Biochemist: An arginine on one strand of the target sits among several charged and nonpolar side chains that face the binder. The target is a Rieske domain-containing protein from Pseudomonadota, possibly just one domain, and the binder is a nanobody, numbered sequentially along its chain.

Target: MSFERGIVLAQLDALQDPGALVVVPHPDEPFASILLTRKGDRIAAFRNKCPHAGYPLQRSDGRVMVQEGRYIVCAAHGASFGIEDGRCAGGPCNNGDALERIAIVVRDGVVRVA

Starting nanobody: QVQLVESGGGLVQSGDSLRLSCTASGRPFSELVMGWYRQAPGKRRELVADILPEGGTLYADSVKGRFTISRDNTKDTVYLQMNSLKPEDTAVYYCNAATAYEVPDYWGKGTQVTVSS

Structural biologist: That is the target's Arg107, which forms a salt bridge with the binder's Asp50, while the binder's CDR3 runs alongside nearby target strands. All structures and binding outcomes here are computed, with no experiment behind them.

Biochemist: The binder's Val103, in CDR3, packs against target Leu12, Asp41 and Ile43 and makes a backbone hydrogen bond with Asp41. Does V103P sacrifice binding strength?

Structural biologist: Yes, predicted strength falls sharply, and no reliable pose emerges. Proline lacks a backbone NH and restricts the chain, which may disrupt the pairing with Asp41.

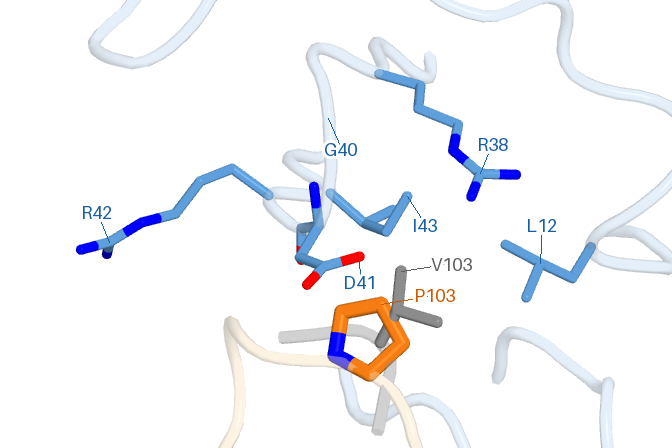
V103P laid onto the parent's pose near target Leu12, Asp41 and Ile43, with the old side chain gray, the new one orange and target residues blue. Only one of the repeated predictions is pictured each time, with dashes for its possible hydrogen bonds; the discussion ignores those that don't recur across predictions.

Biochemist: Asp50, in CDR2, bridges target Arg5 and Arg107. The binder's Tyr101, in CDR3, bonds to the backbone of target Ile43 and rests on target Arg101, Ala103 and Ile104. Predict the consequence of D50E with Y101F for engagement.

Structural biologist: Probably much weaker engagement, with no convincing complex. The longer acid might misplace its charge, or the tyrosine hydroxyl might matter; the pair cannot be separated.

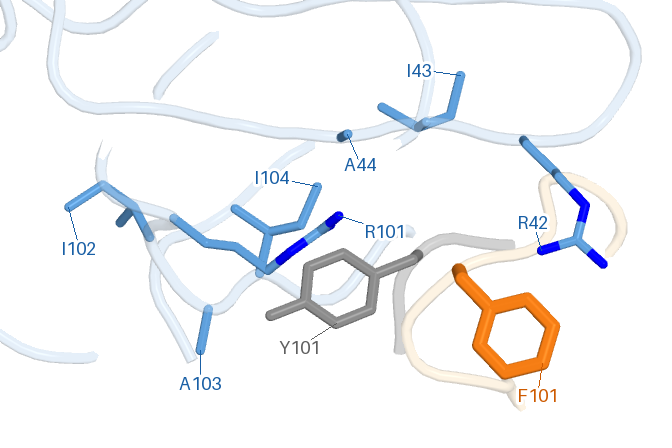
Y101F beside target Ile43, Arg101, Ala103 and Ile104.

Biochemist: Asp105, in CDR3, lies against target Arg107 and hydrogen-bonds to the backbone of target Asp108. Would you keep D105Q or drop it?

Structural biologist: Drop it; predicted binding suffers badly and the pose becomes uncertain. Glutamine is longer and neutral, so it plausibly loses both the bond's geometry and the attraction to arginine.

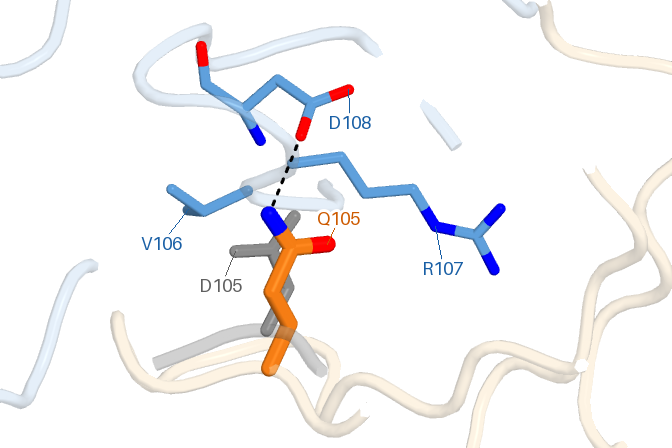
D105Q near target Val106, Arg107 and Asp108.

Biochemist: The binder's Leu52, in CDR2, touches target Arg5, and its Pro104, in CDR3, touches target Asp41. Is L52V with P104I a help, a hindrance or neither?

Structural biologist: Neither, really, in the prediction. Both new side chains only graze those partners, suggesting that these contacts contribute little. The starting design remains the parent sequence.

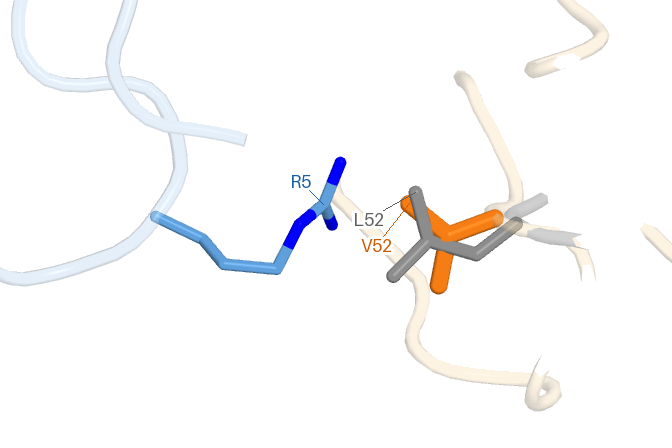
L52V beside target Arg5.

Biochemist: Back to Val103, against target Leu12, Asp41 and Ile43. Does V103G cost binding strength?

Structural biologist: Yes, a great deal in the model, which finds no dependable pose. Glycine keeps the backbone NH but removes the nonpolar side chain and loosens the loop, so backbone bonding alone seems insufficient.

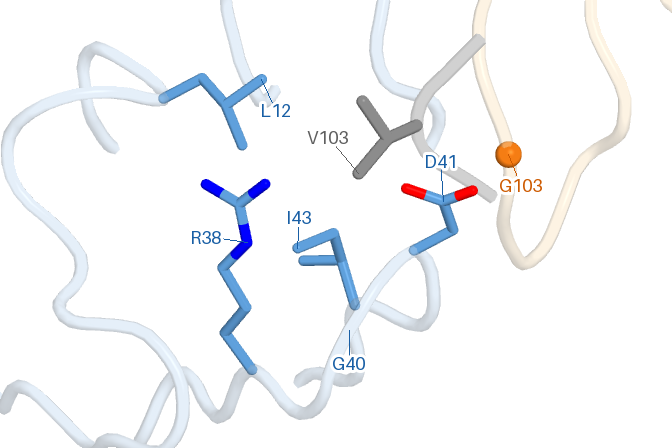
V103G laid onto the parent's pose near target Leu12, Asp41 and Ile43.

Biochemist: Gly56, in CDR2, has no steady contact, while Tyr101 lies across target Arg101, Ala103 and Ile104. What do you predict for G56D with Y101A?

Structural biologist: Probably stronger engagement, and this becomes the parent sequence. Ala101 makes backbone bonds with both target Ile43 and Ile104, while Asp56 just brushes target Arg5. The binder's Tyr37 gains target Asp108, its Val103 trades Ile43 for Val106, and its Pro104 leaves Asp41. CDR3 seems to settle differently, but neither replacement can take the credit alone.

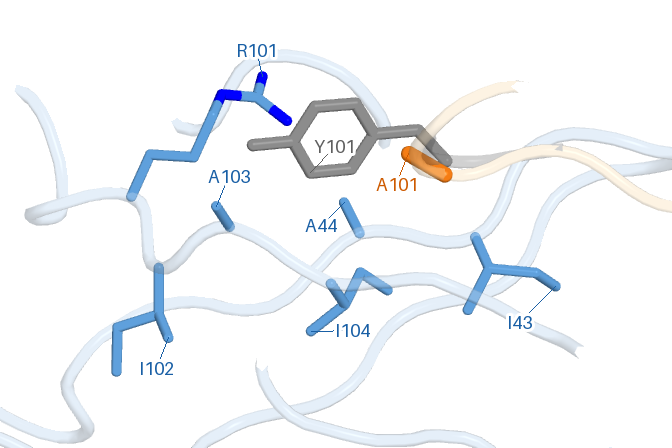
Y101A near target Ile43, Arg101, Ala103 and Ile104.

Biochemist: Ala101 now holds target Ile43 and Ile104 through its backbone. Keep A101V or drop it?

Structural biologist: Drop it; modelled binding is far poorer, with no trustworthy pose. Size alone is an unlikely cause, since tyrosine fits here. Valine branches right beside the backbone and may crowd those bonds.

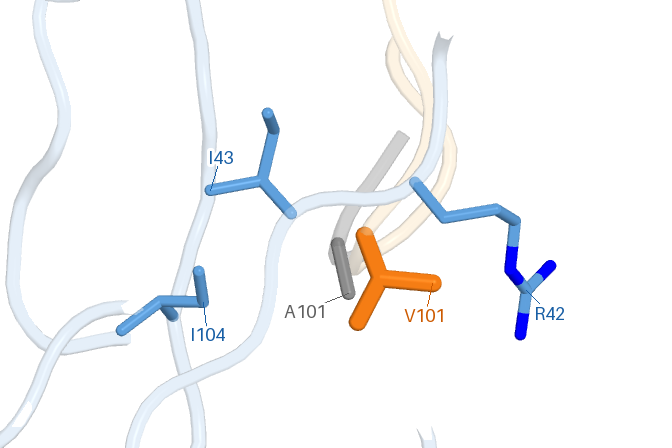
A101V near target Arg42, Ile43 and Ile104.

Biochemist: Glu102, in CDR3, forms a salt bridge with target Arg42 in the starting design, but in the parent sequence it only skims target Asp41 and Val106. Your verdict on E102K?

Structural biologist: A predicted help, and it is carried forward. Lys102 packs against Arg42 despite their like charges, and the binder's Leu58 loses target Arg5. Removing an acid near Asp41 might help, but the contacts don't clearly explain the gain.

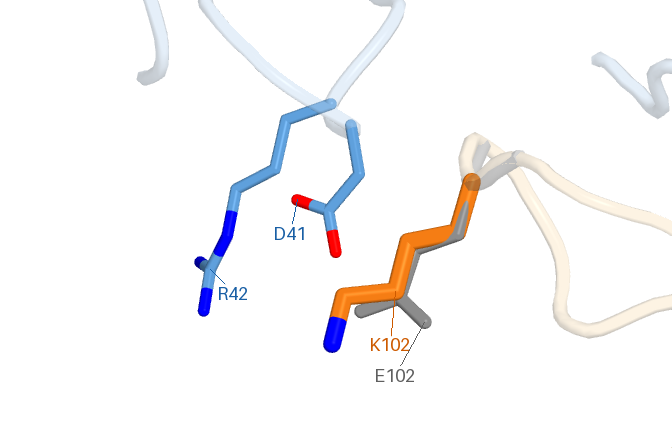
E102K beside target Asp41 and Arg42.

Biochemist: Val103 now sits against target Leu12, Asp41 and Val106. Does V103T sacrifice strength?

Structural biologist: Yes, the predicted loss is large, and the binder finds no settled position. Threonine has nearly valine's shape but swaps a methyl for a hydroxyl. Together with proline and glycine, that suggests a need for nonpolar packing and a normal backbone.

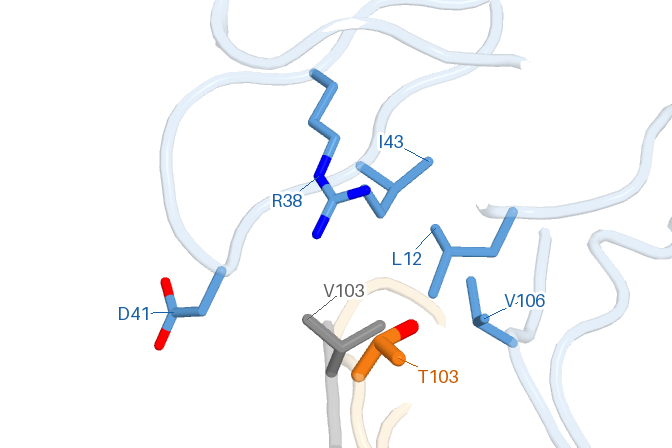
V103T laid onto the parent's pose near target Leu12, Asp41 and Val106.

Biochemist: Ala101 still pairs with the backbone of target Ile43 and Ile104. Predict the consequence of A101Y.

Structural biologist: Probably stronger engagement, giving a new parent sequence. Tyrosine keeps both backbone bonds and adds packing on target Arg101, Ala103 and Ile104, which likely explains the gain. So alanine's earlier success need not mean the ring is a liability; it comes with Asp56, in a different background.

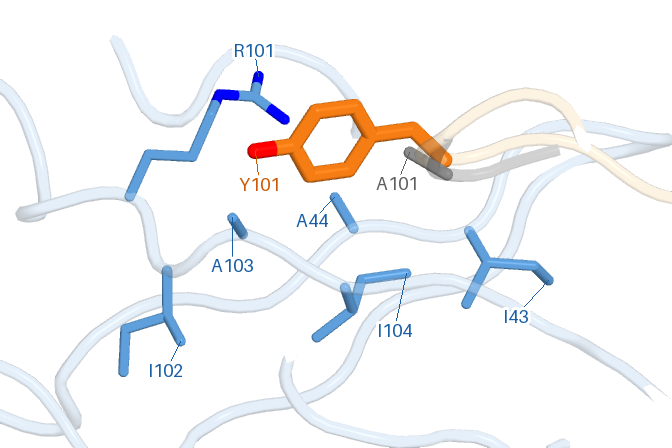
A101Y against target Ile43, Arg101, Ala103 and Ile104.

Biochemist: Lys102 leans on target Arg42, positive beside positive. Would you keep K102P?

Structural biologist: Drop it; predicted binding falls steeply, leaving no credible pose. Both glutamate and lysine are accommodated here, so I suspect proline distorts the backbone between the binder's hydrogen-bonded residues 101 and 103.

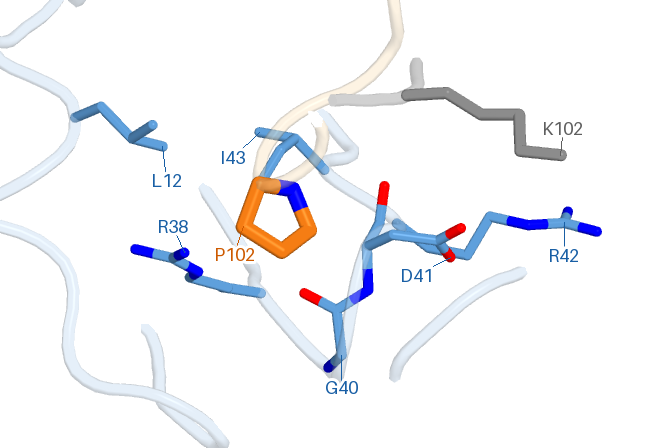
K102P laid onto the parent's pose near target Asp41, Arg42 and Ile43.

Biochemist: Asp50 pairs with both target Arg5 and Arg107. Is D50Y a help, a hindrance or neither?

Structural biologist: A major hindrance in the prediction, with no well-defined complex. A bulky neutral ring cannot make either salt bridge and may crowd the arginines.

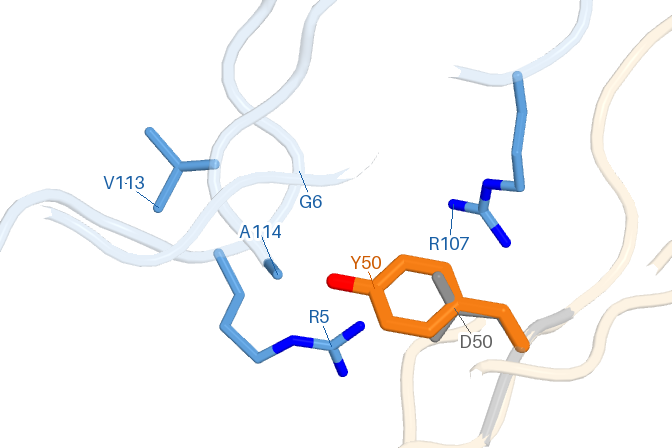
D50Y laid onto the parent's pose near target Arg5 and Arg107.

Biochemist: Ala100, in CDR3, makes only glancing contact with target Ile104. Does A100L give up any strength?

Structural biologist: No, predicted strength improves, and Leu100 joins the parent sequence. It lightly touches target Ile104, Val105 and Ala114, and the binder's Tyr37 gains packing on target Arg107. Covering more nonpolar surface may help, though such light contacts are a thin explanation.

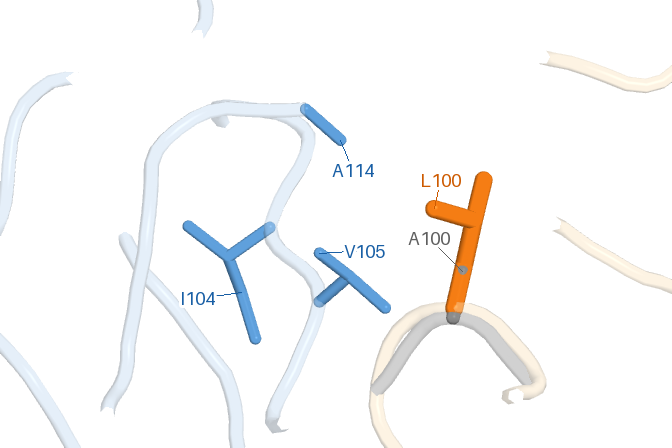
A100L near target Ile104, Val105 and Ala114.

Biochemist: Val33, in CDR1, packs against target Val105. What does V33Y do to engagement?

Structural biologist: Probably nothing much, so Val33 stays. Tyrosine keeps Val105, reaches target Ala114 and makes a backbone hydrogen bond to Arg107. The binder's Asp56 gains a salt bridge with Arg5, its Leu100 meets target Ala103, and its Ala98 shifts from Arg107 to Val105. More contacts need not mean better predicted binding.

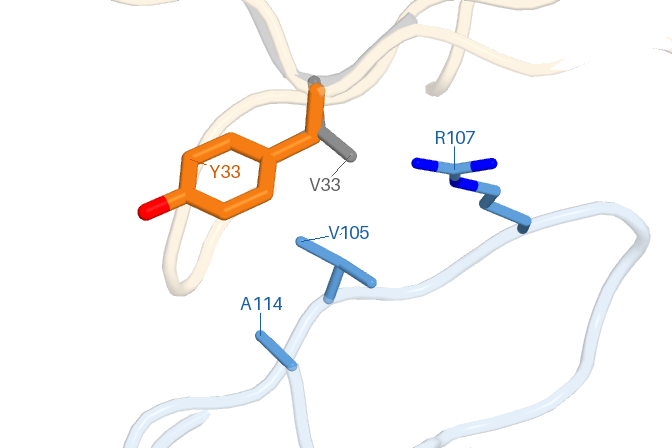
V33Y near target Val105, Arg107 and Ala114.

Biochemist: This round combines D50L, at the acid bridging target Arg5 and Arg107, with Y101H, at the ring covering target Arg101, Ala103 and Ile104. Keep or drop?

Structural biologist: Drop it; computed binding is far weaker and no firm pose appears. Leucine cannot form the salt bridges, and histidine offers a smaller, more polar ring. Either could be responsible, though D50Y suggests that changing the acid may be enough.

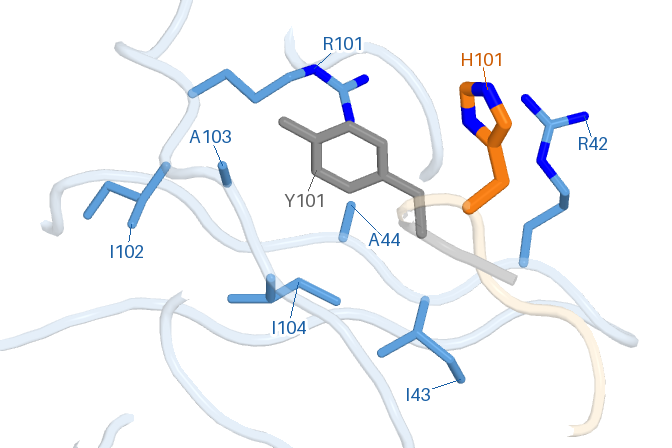
Y101H laid onto the parent's pose near target Ile43, Arg101, Ala103 and Ile104.

Biochemist: Ala98, in CDR3, rests against target Arg107. Could you give me your verdict on A98V?

Structural biologist: A predicted hindrance, though the complex still forms. Valine touches both target Val105 and Arg107, and the binder's Asn96 gains a hydrogen bond to Arg107. Those contacts don't explain the loss; perhaps the extra bulk strains the fit. Ala98 stays.

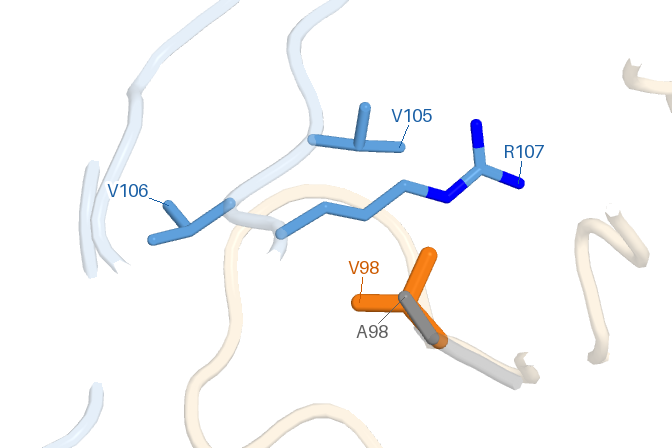
A98V near target Val105, Val106 and Arg107.

Biochemist: Which design comes out best overall?

Structural biologist: The one carrying G56D, A100L and E102K, with Tyr101 restored. Its modelled interface is confident, and it is predicted to bind far better than the start.

Final nanobody: QVQLVESGGGLVQSGDSLRLSCTASGRPFSELVMGWYRQAPGKRRELVADILPEGDTLYADSVKGRFTISRDNTKDTVYLQMNSLKPEDTAVYYCNAATLYKVPDYWGKGTQVTVSS

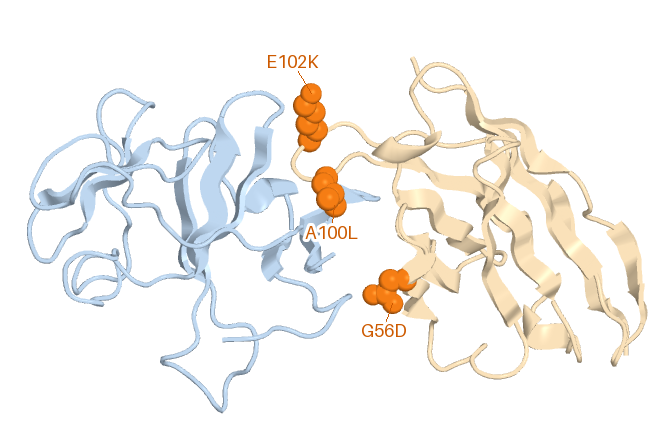
The final complex, with the target pale blue, the binder pale orange and side chains that differ from the start as orange spheres.

Biochemist: So what does this target want from a binder?

Structural biologist: The predictions favor short acids around its arginines: the binder's Asp50 between Arg5 and Arg107, and Asp105 beside Arg107. Framework Arg45 and Trp107 of the binder meet target Asp108 in the model, though neither is varied.

They also favor a CDR3 that pairs its backbone with target Asp41, Ile43 and Ile104. On the binder, that means tyrosine at 101 to cover the neighboring surface, nonpolar valine at 103 against target Leu12 and Val106, leucine over alanine at 100, lysine over glutamate at 102, and a small residue at 98. Positions 33, 52 and 104 appear more forgiving.

They argue against neutral replacements for Asp50 or Asp105, proline at 102 or 103, valine at 98 or 101, and glycine or threonine at 103.